A nanobody against a Planctomycetaceae dual specificity phosphatase

The surface covered by the binder lay on the catalytic domain of a dual specificity phosphatase from Planctomycetaceae. It comprised the N-terminal strand and its adjoining loop, the end of an internal helix, and the C-terminal helix. All structures and effects on binding described here came from prediction, and none from a laboratory experiment.

Target sequence: MRPIIEGLVWVGNARDARSLPQLHHAGIRVVVDLAIDEPAAQLSRDLAYCRFPLMDGAEQSDSMLFLAVATVQECLKGGVPTLVACSGGMSRSPAVVAVAIARWIRD

Starting nanobody sequence: EVQLVESGGGLVQPGGSLRLSCAASGGPISRWVIGWFRQAPGKEREFVAAILSSAGLTAYADSVKGRFTISADNSKNTAYLQMNSLKPEDTAVYYCAKKEPNSPRDWGQGTLVTVSS

Folding the sequences together gives this model.
Amino acid sequence: MRPIIEGLVWVGNARDARSLPQLHHAGIRVVVDLAIDEPAAQLSRDLAYCRFPLMDGAEQSDSMLFLAVATVQECLKGGVPTLVACSGGMSRSPAVVAVAIARWIRD
Amino acid sequence: EVQLVESGGGLVQPGGSLRLSCAASGGPISRWVIGWFRQAPGKEREFVAAILSSAGLTAYADSVKGRFTISADNSKNTAYLQMNSLKPEDTAVYYCAKKEPNSPRDWGQGTLVTVSS
Repeated sequence: MRPIIEGLVWVGNARDARSLPQLHHAGIRVVVDLAIDEPAAQLSRDLAYCRFPLMDGAEQSDSMLFLAVATVQECLKGGVPTLVACSGGMSRSPAVVAVAIARWIRD
Repeated sequence: EVQLVESGGGLVQPGGSLRLSCAASGGPISRWVIGWFRQAPGKEREFVAAILSSAGLTAYADSVKGRFTISADNSKNTAYLQMNSLKPEDTAVYYCAKKEPNSPRDWGQGTLVTVSS
């Protein structure tokens, strides 16, 4: 997984979302899971797990995308270390993080 | 204690340019979202531009895109707003603001920009 804002928000793939030693080492408190084609992760009870499955393509529910973005934006506002993950970590998770950061810095 | 000091305001003709500075103390601007806001007489304070230099991210209001550029010099702990192609409607008091997670926003004192022939 790679940091987008050091100590605050990371993007990653489905493996990163399930790697408890890596999550604990980074101090991550929230995992936002966007991967519709991956099974739900089994995380330790001390982590918040928020699953917002997003489809690849233009026919996406605006409410699911809005909730994912709003969740990441609230984590940014509160200073809560967050991993945002999709299956490959290369498209949906970077896009959601970019939109959440853009909304946060304008706020 | 965080302090933000704006400078560089003044009187300029339409089509002219000004560069505003926001000198920060009490912490590194690289950890903050630094924003510029403006307030014209009788209007609400509005967003102009913001930068998060640690992530290389900027944002602009639609009314200033292509004319204004926000930047940061982390070695001087200072943010800048380059304002080009100024219009009378850009007349306002310009405020620098800092935001960080889980913290109230801090504001500077403001610097007046007047665009008039």

Residues were numbered sequentially along each chain, without an antibody numbering scheme. Each round altered the running best, initially the starting nanobody, and was compared with it.

After V33I/K99N in round 1, predicted affinity was far lower. Binder V33 in CDR1 had rested against target W104 and I105, while K99 in CDR3 had lain against W104 and hydrogen-bonded to the backbones of W104 and D107. The variant could not be placed reliably, and neither substitution could be blamed alone.

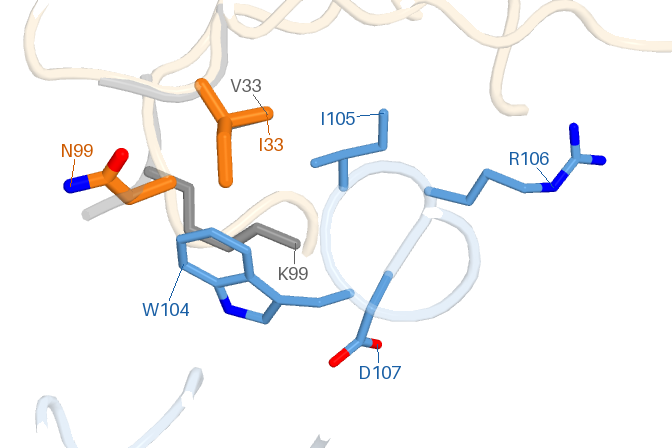
V33I/K99N laid onto the earlier pose near target W104, I105, R106 and D107, with old side chains gray, new ones orange and target residues blue. In every panel, a dashed line is a polar contact in that particular model; the text follows the consensus of the predictions, so the two can differ.

With N102K in round 2, affinity was predicted to hold about steady, and the asparagine stayed. Either residue at this CDR3 position touched target G78 and formed a backbone-to-backbone hydrogen bond with K77, an interaction that needs no particular side chain.

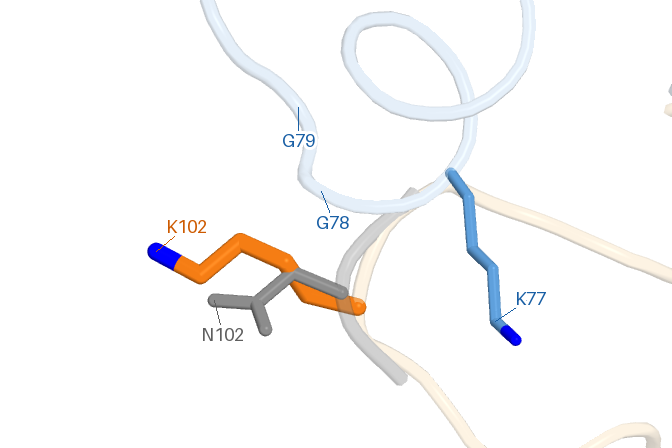
N102K beside target K77, G78 and G79.

The modelled effect of A59M in round 3 was improved engagement, and it entered the running best. In CDR2, alanine had reached only target I105, whereas methionine extended to A102 and R106 too, probably covering the helix better with its flexible, nonpolar chain. Elsewhere, binder R31 gained contact with target P3 and E6, while binder V33, F47 and K99 lost their links to W104, R106 and D107, respectively.

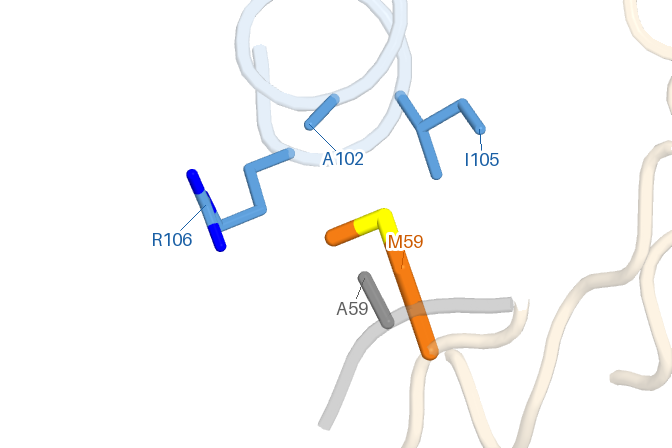
A59M beside target A102, I105 and R106.

After A55Q in round 4, computed affinity was lower. This CDR2 alanine had only grazed target I4. Glutamine settled against it, but neighbouring binder S54 lost its own contact with I4, so the apparent gain may have been merely an exchange.

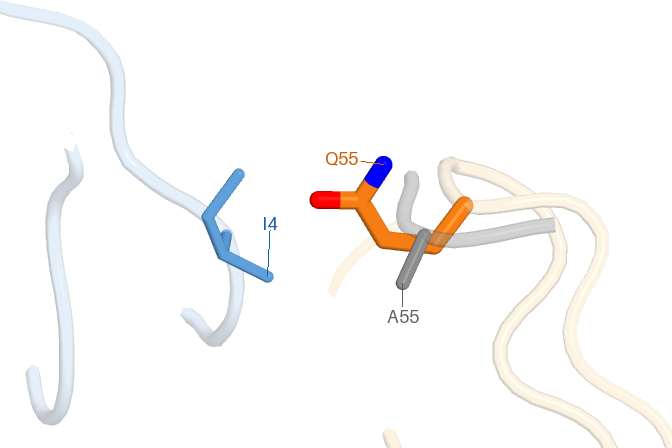
A55Q beside target I4.

With P101H in round 5, affinity was expected to fall sharply. The CDR3 proline had nestled among target L8, G79 and W104, and histidine retained only G79. The larger, more polar ring apparently could not use this hydrophobic niche.

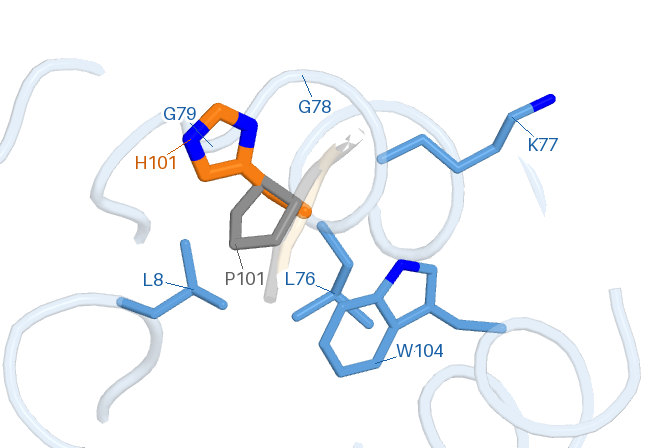
P101H near target L8, G79 and W104.

The predicted effect of P101F in round 6 was greatly reduced engagement. No dependable binding geometry emerged to replace proline's fit against target L8, G79 and W104. Hydrophobicity alone thus seemed insufficient, pointing to proline's compact shape or its restraint of the loop.

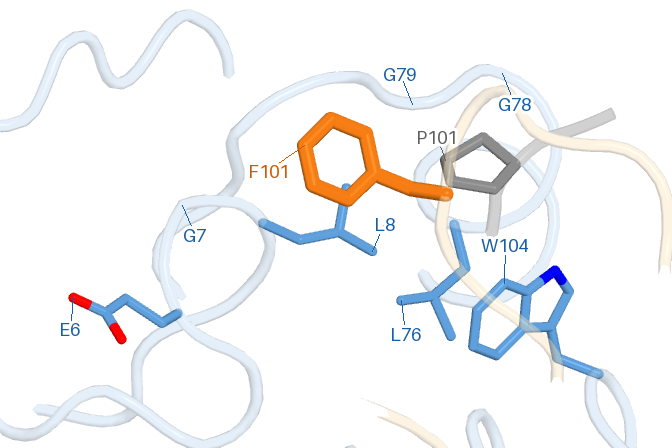
P101F near target L8, G79 and W104.

After A55S in round 7, modelled affinity was lower. Serine, like alanine, only brushed target I4, so the local contacts offered little explanation. More widely, the changes that had accompanied A59M were reversed, including binder R31's hold on target P3 and E6.

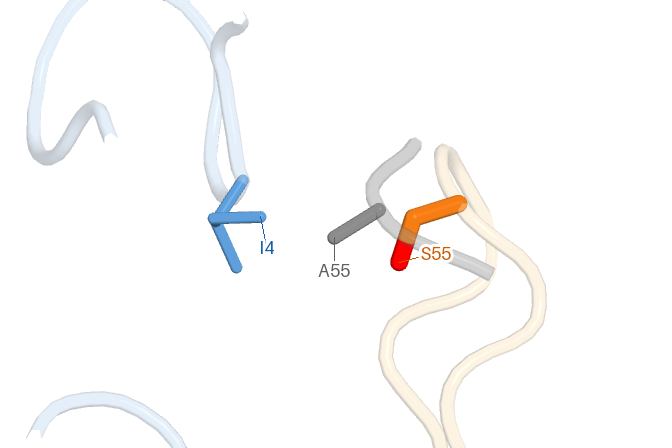
A55S beside target I4, with the old binder laid onto the new pose.

With M59D in round 8, affinity was predicted to fall. Aspartate kept target I105 and formed a salt bridge with R106, but gave up A102, and binder R31 again left P3 and E6. The charge pair seemed a poor trade for methionine's nonpolar reach.

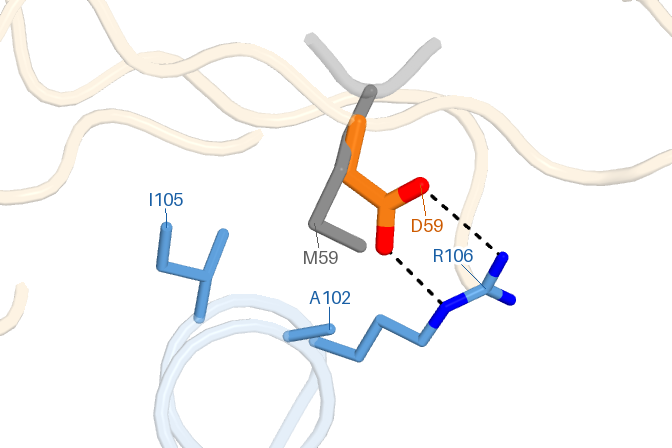
M59D beside target A102, I105 and R106.

The computed effect of L52A/A55Q in round 9 was improved engagement, and both were carried forward. In CDR2, L52 had touched target I5 and I101; alanine met I4 instead, while Q55 lay against R2 and I4. Binder S30 took over from R31 the backbone hydrogen bond to target E6, and binder V33 reached I101, although A50 left I105. Since A55Q alone had been unfavourable, shrinking position 52 may have let the loop settle differently, but L52A was never tested separately.

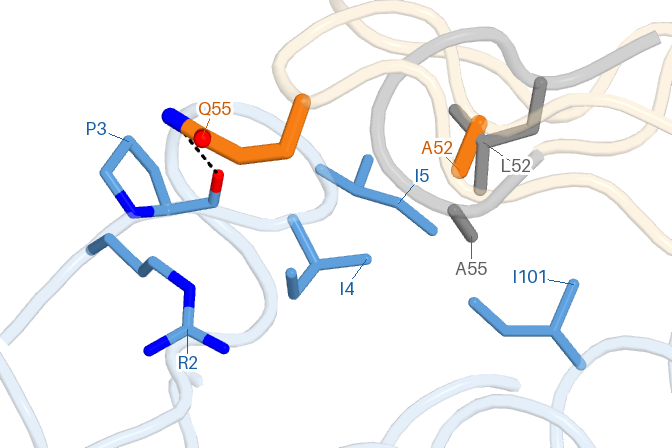
L52A/A55Q beside target R2, P3, I4, I5 and I101.

After P101M in round 10, predicted affinity was far lower. Methionine kept target G79 and made a backbone hydrogen bond to W104, but lost proline's nonpolar contacts with L8 and W104. Binder K99 also lost its hydrogen bonds to W104 and D107. Even a flexible hydrophobic chain apparently could not mimic the ring.

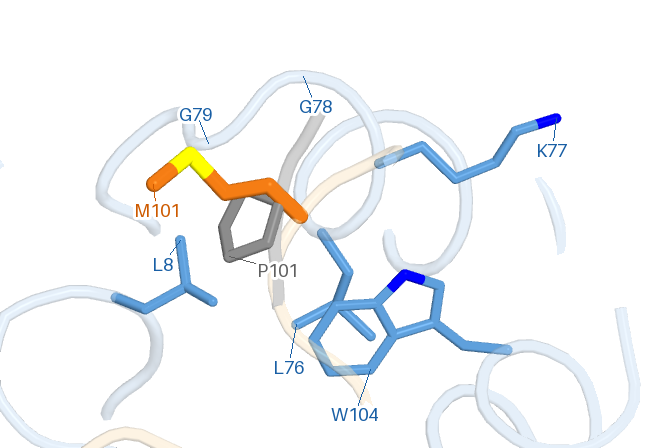
P101M near target L8, G79 and W104.

With P28A/Q55A in round 11, affinity was expected to stay about the same, and neither was kept. Position 28 in CDR1 made no lasting target contact with either residue. At position 55, alanine retained target I4 but lost R2, suggesting that glutamine's extra reach was dispensable here.

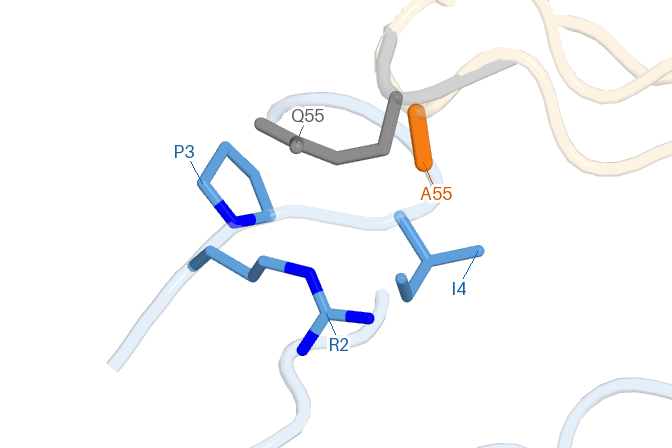
Q55A beside target R2, P3 and I4.

The modelled effect of S54L in round 12 was improved engagement, and it joined the running best. The CDR2 serine had hydrogen-bonded to the backbone of target P3, whereas leucine lay along P3, I4, I5 and E6. Binder A50 regained target I105, and L57 reached V97. Covering the largely nonpolar strand was probably worth more than serine's hydrogen bond.

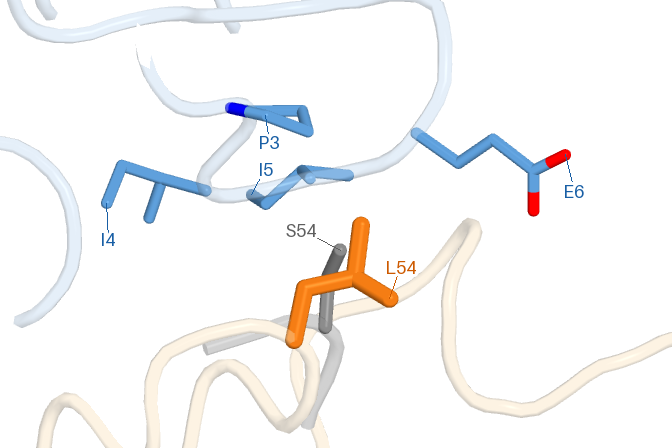
S54L beside target P3, I4, I5 and E6.

After Q55A/P101R in round 13, computed affinity was far lower. A55 kept target I4 but lost R2 and a hydrogen bond to the P3 backbone. R101 touched G79 and made a backbone hydrogen bond to W104, without proline's snug fit against L8 and W104. Earlier rounds made the arginine the likelier cause, though this pair did not isolate it.

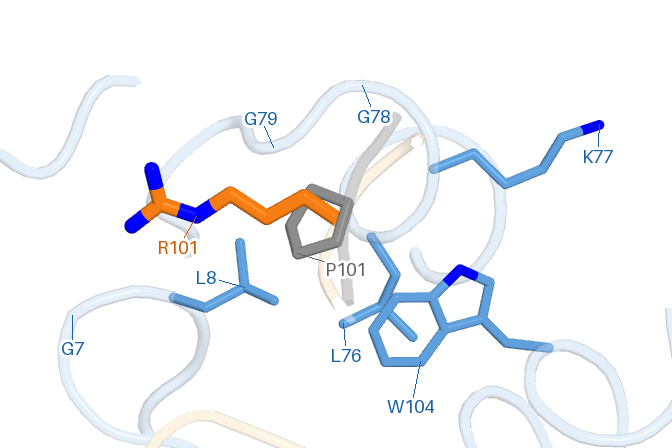
P101R near target L8, G79 and W104.

With A50M/P101R in round 14, affinity was predicted to drop steeply. Position 50 in CDR2 traded target I105 for A98, and arginine exchanged all of proline's contacts for a hydrogen bond to the G7 backbone. Binder S30 and R31 also let go of target E6, suggesting a wider disturbance that could not be assigned to either substitution.

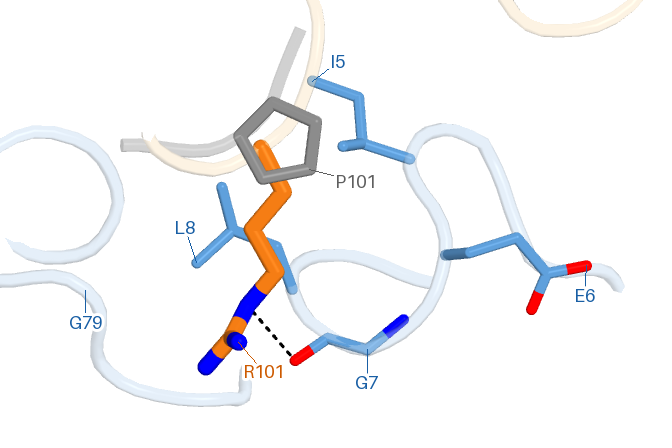
P101R near target G7, L8 and G79, with the old binder laid onto the new pose.

The predicted effect of E100Y/P101R in round 15 was greatly reduced engagement. At CDR3 position 100, glutamate and tyrosine alike only skimmed target W104. Arginine hovered loosely around proline's former niche, and binder S30 and R31 again lost target E6. Tyrosine apparently supplied nothing to compensate.

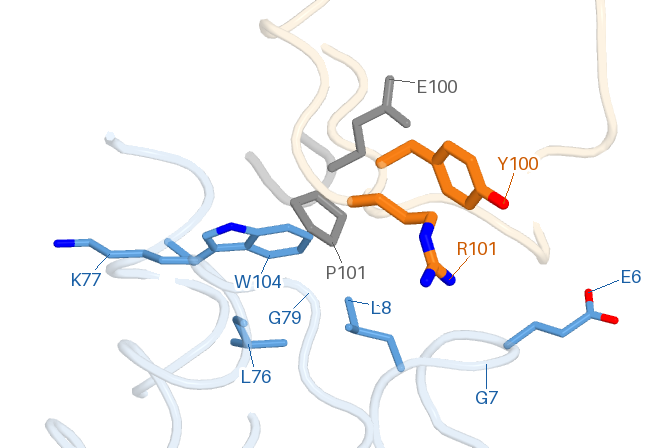
E100Y/P101R near target E6, L8, G79 and W104.

After R31K/L54Y in round 16, modelled affinity was lower. In CDR1, lysine still touched target E6 but lacked arginine's salt bridge. Tyrosine at position 54 kept P3 and E6 while losing I4 and I5, perhaps because a flat ring followed the strand less well than leucine. Either loss could have mattered.

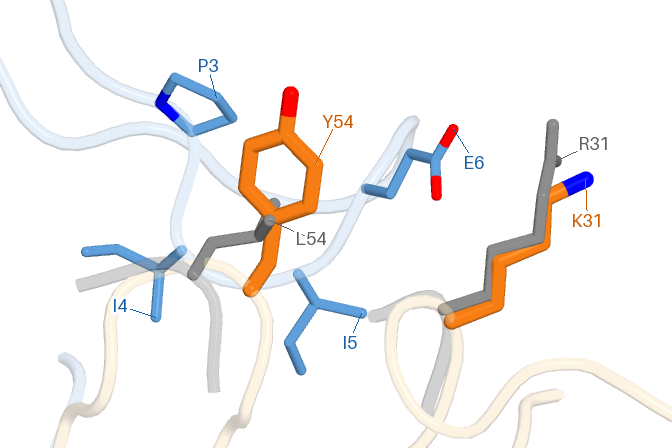
R31K/L54Y beside target P3, I4, I5 and E6.

With G35F in round 17, affinity was expected to fall sharply. The CDR1 glycine had sat just within reach of target I105, and the variant had no trustworthy placement. There was probably no room for a phenyl ring against the helix.

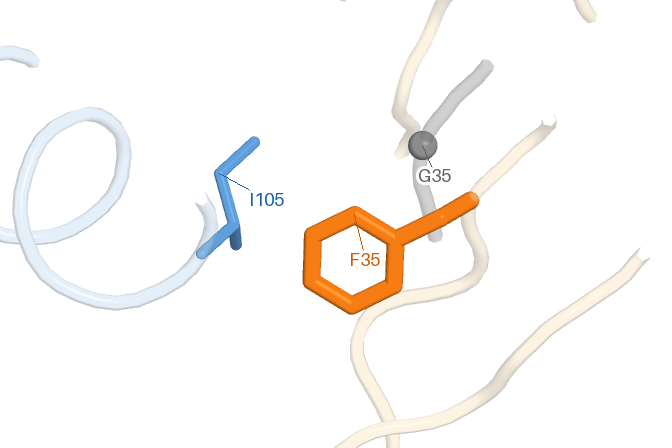
G35F beside target I105.

The best design overall was that of round 12, carrying L52A/S54L/A55Q/A59M. Its predicted binding was far better than that of the starting nanobody, and its interface was modelled with confidence.

Final nanobody sequence: EVQLVESGGGLVQPGGSLRLSCAASGGPISRWVIGWFRQAPGKEREFVAAIASLQGLTMYADSVKGRFTISADNSKNTAYLQMNSLKPEDTAVYYCAKKEPNSPRDWGQGTLVTVSS

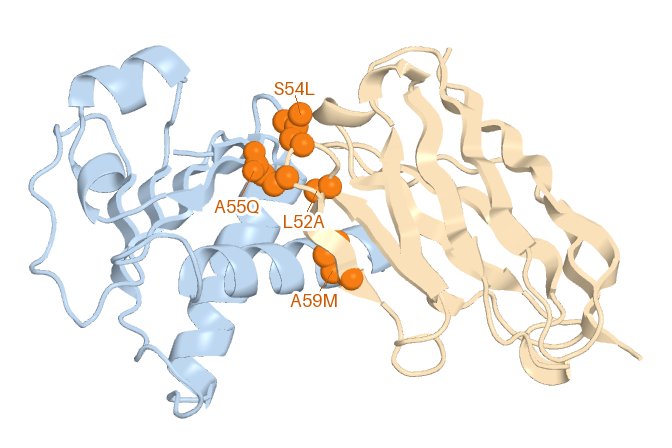
The final complex, with the target pale blue, the binder pale orange and side chains that differ from the start as orange spheres.

The predictions favoured nonpolar side chains of well-matched size over both the target's strand and its C-terminal helix. Along the strand, this meant leucine at binder position 54 to cover target P3 through E6, and alanine at 52, tested only together with Q55, whose glutamine seemed optional. On the helix, it meant methionine at 59, which finally lay against target A98, I101 and A102, with binder V33, F37, F47, A50 and K99 surrounding I105. Proline at 101, against target L8, G79 and W104, was the clearest preference, since every variant lacking it fared far worse.

Polar contacts complemented this core. Binder S30 and R31 held target E6 by hydrogen bonds and a salt bridge, while position 102 bound K77 through its backbone and tolerated lysine. The predictions argued against replacing P101, putting a bulky ring at 35 or aspartate at 59, and, as pairs only, V33I/K99N and R31K/L54Y.